Mutational analysis of a minibinder against a dinoflagellate beta-propeller protein

The binder covers a largely hydrophobic patch of beta strands, bordered by loops and charged side chains, on an RSE1/DDB1/CPSF1 first beta-propeller domain-containing protein from Dinophyceae. It is a helical minibinder of 94 residues that meets this surface with its first two helices. All structures and binding outcomes here are computed predictions, with no measurements behind them.

Target sequence: MSFGVFQQLAPSAVVDCSTFASFTSPDASNLVLCRGDRLEVYHLLQKQNRLRLAFATNLAGRVEALATIRPRPGAPENLVILFRRASYLVVVRYEQALGSIQTCGQHLLISSAVS

Starting design: SNLVEILKSILSLFKLTEVAFKKGAKVETIENIFEILGIFVEASEFFTEEFKEIVKEKIKELEKLIESNPDTEEVKKIKELFEKLKKELEKVLN

The two are predicted to dock like this:
Amino acid sequence: MSFGVFQQLAPSAVVDCSTFASFTSPDASNLVLCRGDRLEVYHLLQKQNRLRLAFATNLAGRVEALATIRPRPGAPENLVILFRRASYLVVVRYEQALGSIQTCGQHLLISSAVS
Amino acid sequence: SNLVEILKSILSLFKLTEVAFKKGAKVETIENIFEILGIFVEASEFFTEEFKEIVKEKIKELEKLIESNPDTEEVKKIKELFEKLKKELEKVLN
């Protein structure tokens, strides 16, 4: 008889915050989840009632809240991430070359919708 | 449709500000959210009267939230930042 010592330190199963966004492309239907210090982005396959992971990455800390902004017409939405302990903010976009997020500066967030 | 997306972005940022303030975010964090909000300010000039009234109501809601809190040094600084933002928005929304 063999006992495997199974010590599962369960990561937080609690979703700290979530949002829907067109993040990976302008037309995407994404579910964005934050659990602990992880960001997980899924494709919503609505006709199949399924989620397919697009990517996951570690963040600088635990997330308090998410906002979405669309920097210009036809662009993917960006995420505005509010972190807990550091009480600071980052803006991220999807970068296809990385298959993950990239931090953006504010001047890259918008074109005039009316000019 | 582009104005609807701009309105959605503005409303999302007002909600984020509310959460940040209630959770005791640093003044710098609130200032950063307001700087992002300011990017959308000029586009709000072209809103319909209905969209303008929606934004005006959010301004009033945030003002009430800030004023309902003790006047600590951090809250005083946030009030100053909010008054600057409010003046800019009201110029465009009127």
């Amino acid at each position: 008889m063999s006992f495997g010592v199974f010590q599962q330190l369960a990561p937080s199963a609690v979703v700290d915050c979530s949002t829907f966004a067109s993040f990976t492309s302008p037309d995407a239907s994404n579910l964005v989840l934050c659990r602990g210090d992880r960001l997980e982005v899924y494709h919503l396959l609505q006709k199949q009632n399924r989620l397919r992971l697009a990517f996951a990455t570690n963040l600088a800390g635990r997330v308090e809240a998410l906002a979405t902004i669309r920097p210009r017409p036809g662009a993917p939405e960006n995420l505005v991430i509010l972190f807990r302990r550091a009480s600071y903010l980052v803006v991220v976009r999807y970068e296809q070359a990385l298959g993950s997020i990239q931090t953006c500066g504010q001047h890259l967030l918008i074109s005039s919708a009316v000019s | 449709s582009n104005l609807v997306e701009i309105l959605k972005s503005i409303l999302s940022l007002f909600k984020l500000t509310e959460v940040a303030f209630k959770k005791g975010a640093k003044v710098e964090t609130i200032e950063n959210i307001f700087e992002i909000l300011g990017i959308f300010v000029e586009a709000s000039e072209f809103f319909t009267e209905e969209f303008k009234e929606i934004v005006k109501e959010k301004i009033k809601e945030l003002e009430k939230l800030i004023e309902s809190n003790p006047d600590t040094e951090e809250v005083k600084k946030i009030k100053e930042l909010f008054e600057k933002l409010k003046k800019e928005l009201e110029k465009v929304l009127n």

Each variant is made from, and compared with, the working design, meaning the best so far. Mutations always refer to the binder.

Our calculations indicate that E5Y with T29Y strongly disfavors complex formation. In the starting design, binder E5 on helix 1 forms a salt bridge with target R70, and binder T29 on helix 2 hydrogen-bonds to the backbone of target S87. The variant cannot be placed reliably on the target. Tyrosine removes the charge at one site and may crowd the other, so either mutation could be responsible.

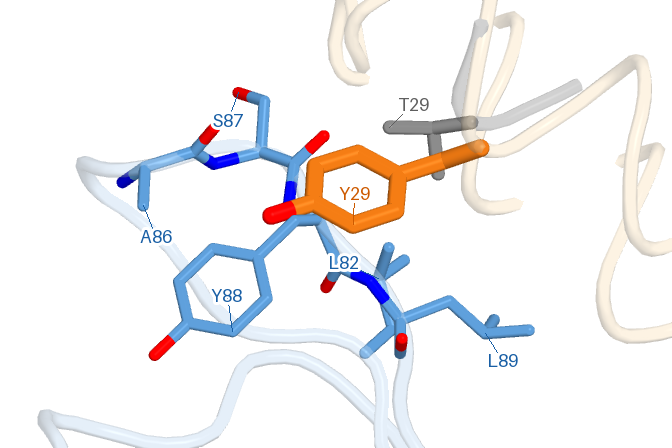
T29Y laid onto the earlier pose, with the old side chain in gray, the new one in orange and target residues, including S87 and L89, in blue. Here and below, any dashes link polar atoms that lie close in one sampled model; the text goes by what most predictions agree on, which may be fewer bonds.

The combination of A25S, E35V and I36K is predicted to hurt binding severely. Beforehand, binder A25 in the loop grazes target S87, while on helix 2 binder E35 hydrogen-bonds to target Q106 and binder I36 lightly touches target I69, L89 and V91. No dependable pose emerges afterward. A lysine charge beside these hydrophobic residues is a plausible cause, as is the loss of the hydrogen bond.

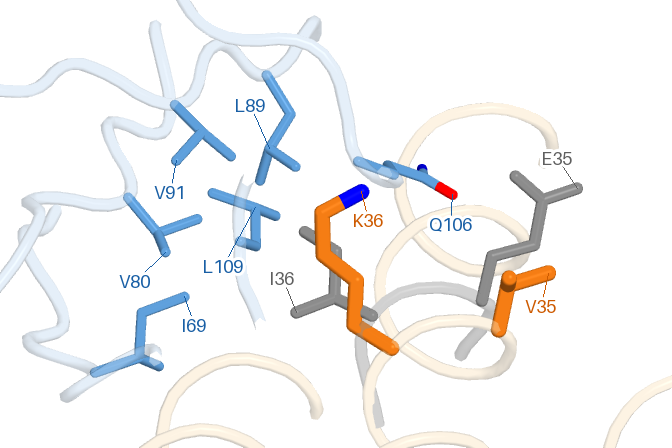
I36K and E35V laid onto the earlier pose, near target I69, L89, V91 and Q106.

The binder is changed by N32E, and predicted binding improves. This helix 2 residue only brushes target L89, whether as asparagine or glutamate, so the contacts do not explain the gain. N32E enters the working design.

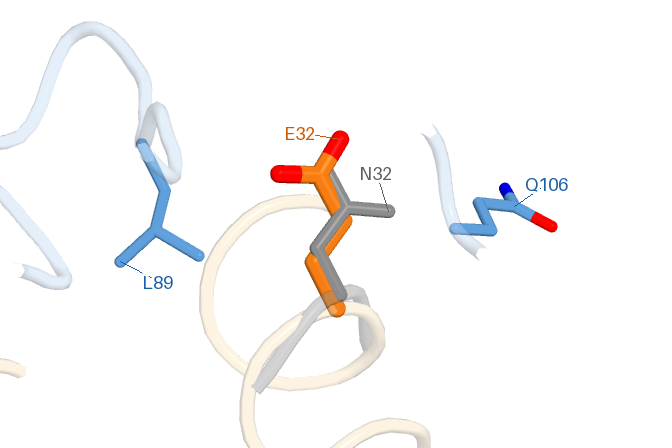
N32E beside target L89 and Q106.

The variant with S9A and K23H gives a large loss of predicted affinity. On helix 1, binder S9 rests against target I69 and hydrogen-bonds to the backbone of target R70, and binder K23 forms a salt bridge with target E64. Alanine lacks the hydroxyl and histidine is mostly uncharged, so both polar links are probably compromised. The variant has no well-defined placement.

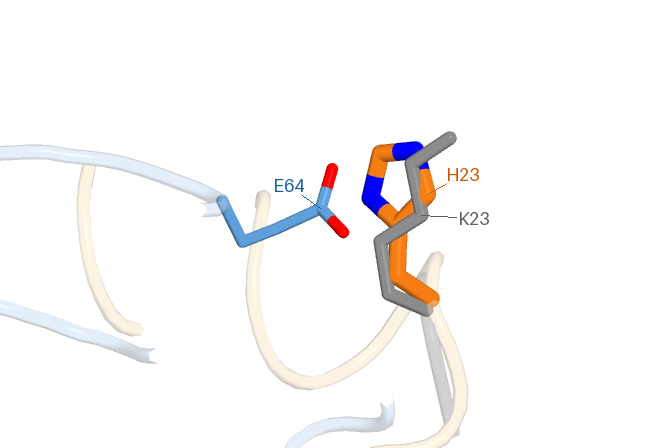
K23H laid onto the earlier pose, beside target E64.

When L3N, A25S and A43N together are set against the working design, the predicted advantage goes to the variant. Position 3 on helix 1 has no lasting target contact in either form. Binder S25 lightly touches target L82 and S87, where alanine grazed A86, and binder N43 on helix 2 gains a faint contact with target A113. These marginal contacts single out no mutation, and all three are carried forward.

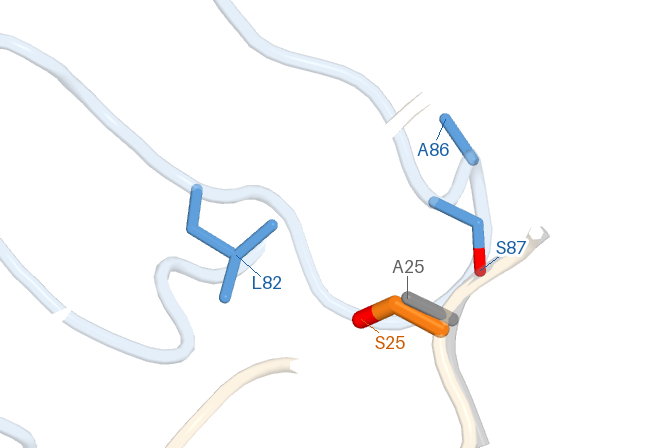
A25S beside target L82, A86 and S87.

Our calculations indicate that L85F favors complex formation. Neither side chain at this helix 4 position is in steady contact with the target, and binder K26 loses its packing against target S87. The interface therefore offers no explanation, though phenylalanine might improve packing within the binder. L85F is kept.

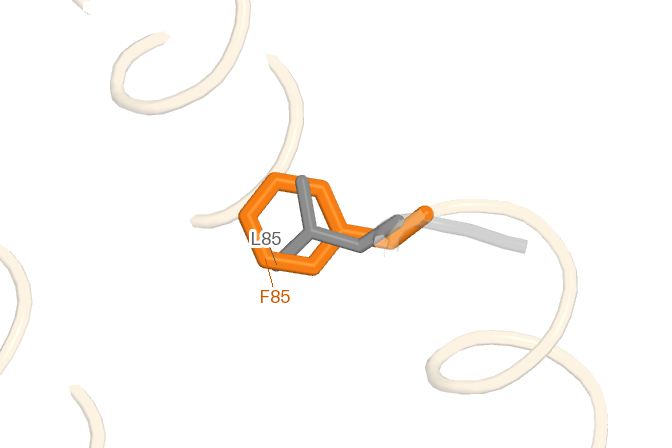
L85F, with no target residue close enough to be drawn.

The paired change S25E and I39F hurts modelled binding. Binder E25 turns light contacts with target L82 and S87 into firm packing and hydrogen-bonds to S87, which binder K26 now also engages through packing and a backbone hydrogen bond. On helix 2, however, binder I39 had packed against target I110, whereas F39 merely grazes target P71. That loss, or the cost of a carboxylate beside a leucine, may outweigh the added contacts.

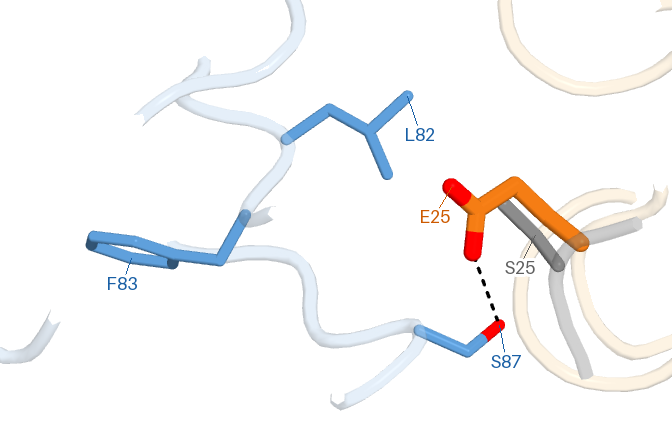
S25E beside target L82, F83 and S87.

The binder is changed by E5D, I36V and F40W, and a large impairment of predicted binding follows. Binder D5 keeps the salt bridge with target R70 and is no longer close to the like charge of target E77. Binder V36 loses the packing that I36 makes against target Q106 in the working design. On helix 2, binder W40 retains the phenylalanine's contacts with target I69 and R70 and adds P71. A gap at position 36 or strain from the larger ring could account for the result, but neither is isolated.

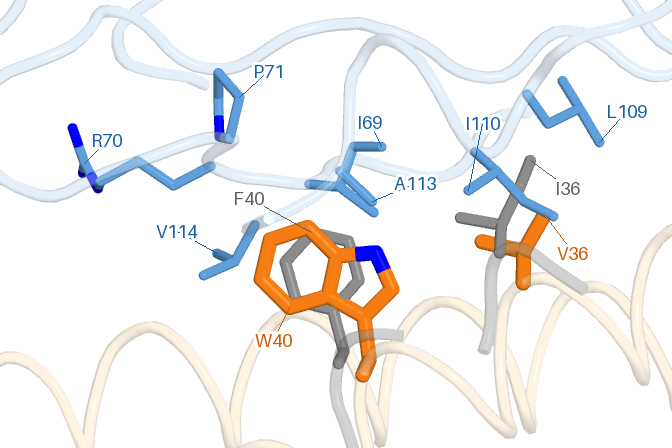
F40W and I36V with target residues including I69, R70, P71 and I110.

Variant S9A leads to a large drop in predicted affinity. With the serine's packing on target I69 altered and its hydroxyl unavailable to the backbone of target R70, the binder finds no reliable pose. This suggests that the hydrogen bond anchors helix 1. S9A alone could also explain the earlier loss with K23H, leaving the effect of that histidine unknown.

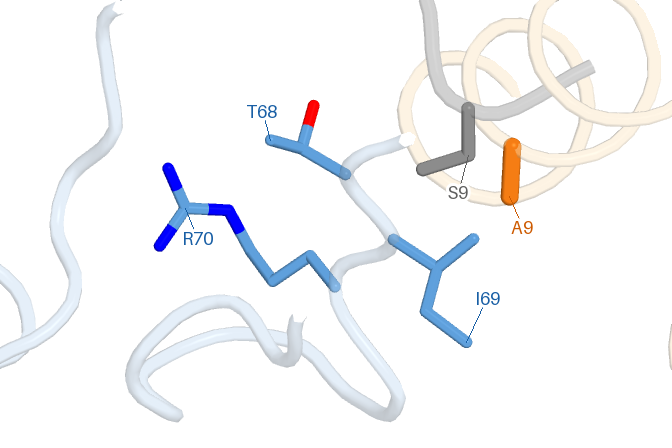
S9A beside target T68, I69 and R70.

Between the variant carrying E5V, I33F and F40G and the working design, computed binding favors the working design by a wide margin. Valine cannot form the salt bridge with target R70, and glycine removes the ring that lies against target I69 and R70. Phenylalanine adds bulk where binder I33 on helix 2 meets target L89. Any of these could explain why the variant's placement becomes uncertain.

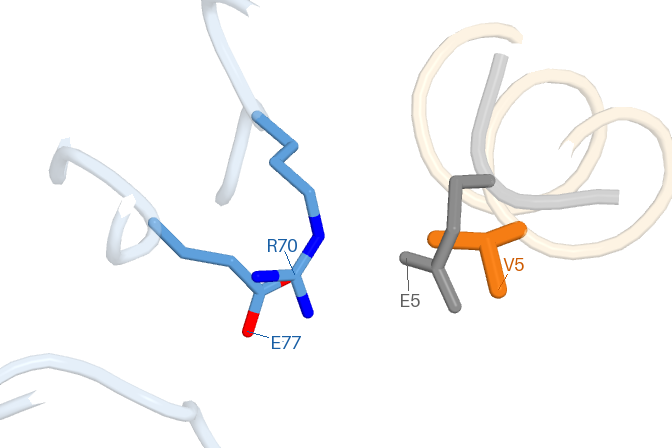
E5V laid onto the earlier pose, near target R70 and E77.

Our calculations indicate that I6L is about neutral toward complex formation. Neither isomer at this helix 1 position makes a persistent target contact, which is consistent with the small effect. The working design keeps I6.

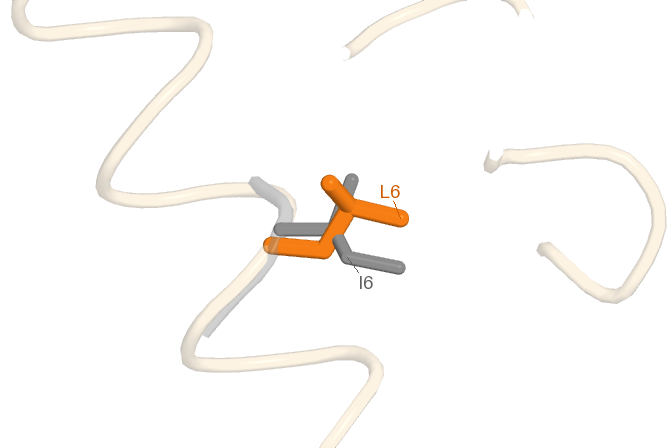
I6L, with no target residue near enough to be shown.

The A20K change is expected to hurt binding greatly. Binder A20 on helix 1 just reaches target L82, and the lysine variant has no trustworthy pose. A long, charged side chain may be hard to accommodate beside this hydrophobic residue, because of either its size or its charge.

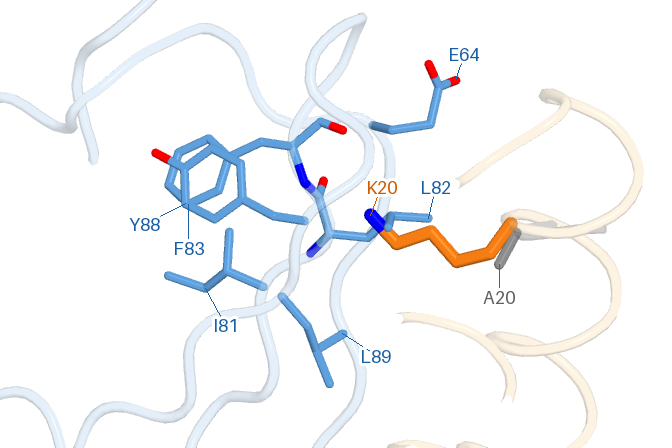
A20K laid onto the earlier pose, with target residues including E64, L82 and L89.

The binder is changed by K26P, I39L and N43S, and the predicted result is weaker binding. In the loop, binder P26 packs against target S87, where lysine only skimmed A86 and S87. Binder L39 preserves the contact with target I110, and binder S43 loses the asparagine's faint contact with target V114. These small shifts do not clearly explain the decline, although proline may constrain the loop unfavorably.

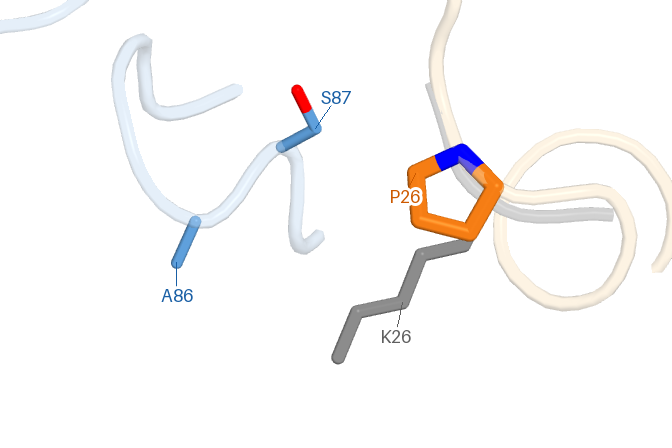
K26P beside target A86 and S87.

Variant A20I brings a steep loss of computed affinity. The alanine's light contact with target L82 again gives way to an unreliable pose. Because both a hydrophobic and a charged replacement fare badly, limited space is the likelier explanation at position 20.

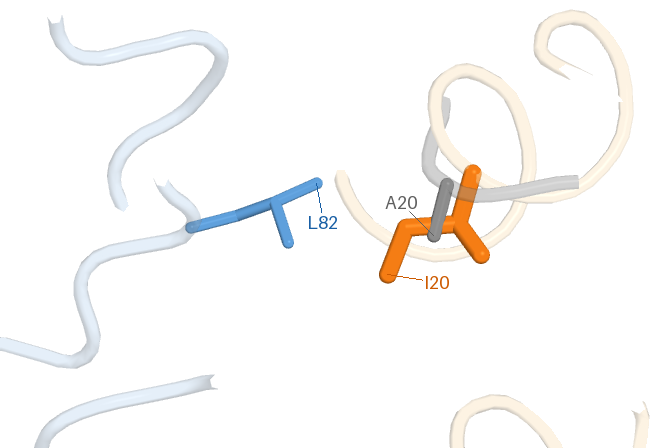
A20I beside target L82.

Comparing E32Q plus E35R with the working design gives a near tie in predicted binding. Binder Q32 settles against target L89, where glutamate only brushed L89 and Q106, and position 35 stays in light contact with target Q106 despite the charge reversal. Binder S25 and the K26 backbone gain hydrogen bonds to target S87. The extra contacts bring no net benefit, and neither mutation is kept.

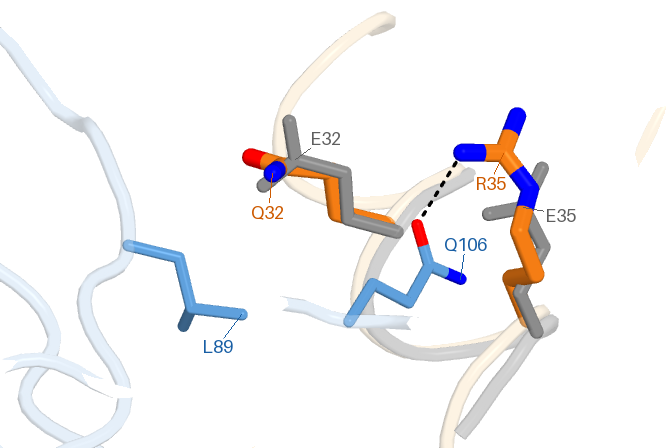
E32Q and E35R beside target L89 and Q106.

Our calculations indicate that K64E with L89A favors complex formation. These binder positions lie on helices 3 and 4 and are distinct from target E64 and L89. Neither holds a steady target contact before or after, so any benefit is presumably indirect, perhaps through overall charge or helix packing. Both mutations are retained.

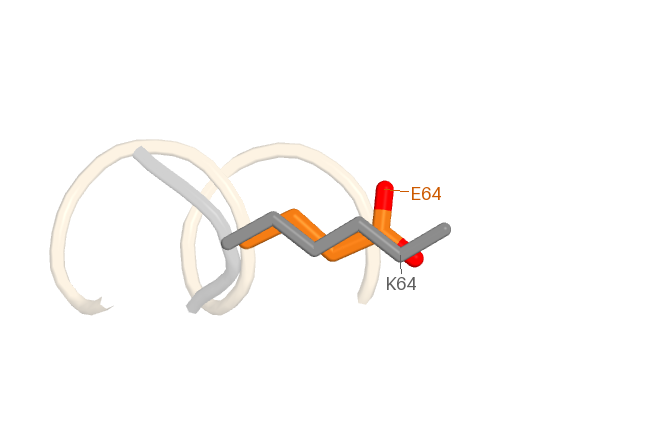
K64E, with no target residue within drawing range.

The best design overall carries L3N, A25S, N32E, A43N, K64E, L85F and L89A. It is predicted to bind far better than the starting design, and its interface is modelled with confidence.

Final design: SNNVEILKSILSLFKLTEVAFKKGSKVETIEEIFEILGIFVENSEFFTEEFKEIVKEKIKELEELIESNPDTEEVKKIKELFEKFKKEAEKVLN

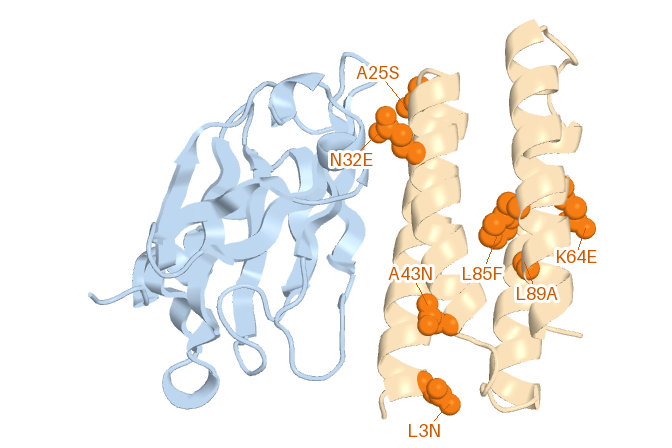
The final complex, with the target in pale blue, the binder in pale orange and the side chains that differ from the start as orange spheres.

The predictions favor a binder that lays hydrophobic side chains across the target's strands. Binder L13 and F40 cover target I69, binder L16 sits among target A65, A67, V80 and L82, binder V19 meets target A65, and binder I33 meets target L89. Around them, small hydroxyl-bearing residues at binder positions 9, 12 and 29 hydrogen-bond to the backbone of target R70, T68 and S87, respectively. An acidic residue at binder position 5 pairs with target R70, while binder N2 and K23 rest against target P73 and E64. Of these positions, only S9 is tested alone, and the others are supported by modelled contacts or combined mutations.

The predictions also favor keeping serine at position 9 and a small residue such as alanine at position 20. With less certainty, they argue against replacing binder I36, I39 or F40, or adding bulk at positions 29 and 33. Extra contacts with target S87 do not by themselves ensure better predicted binding. The gains all come from the margins of the interface or away from it, with the central contacts left intact.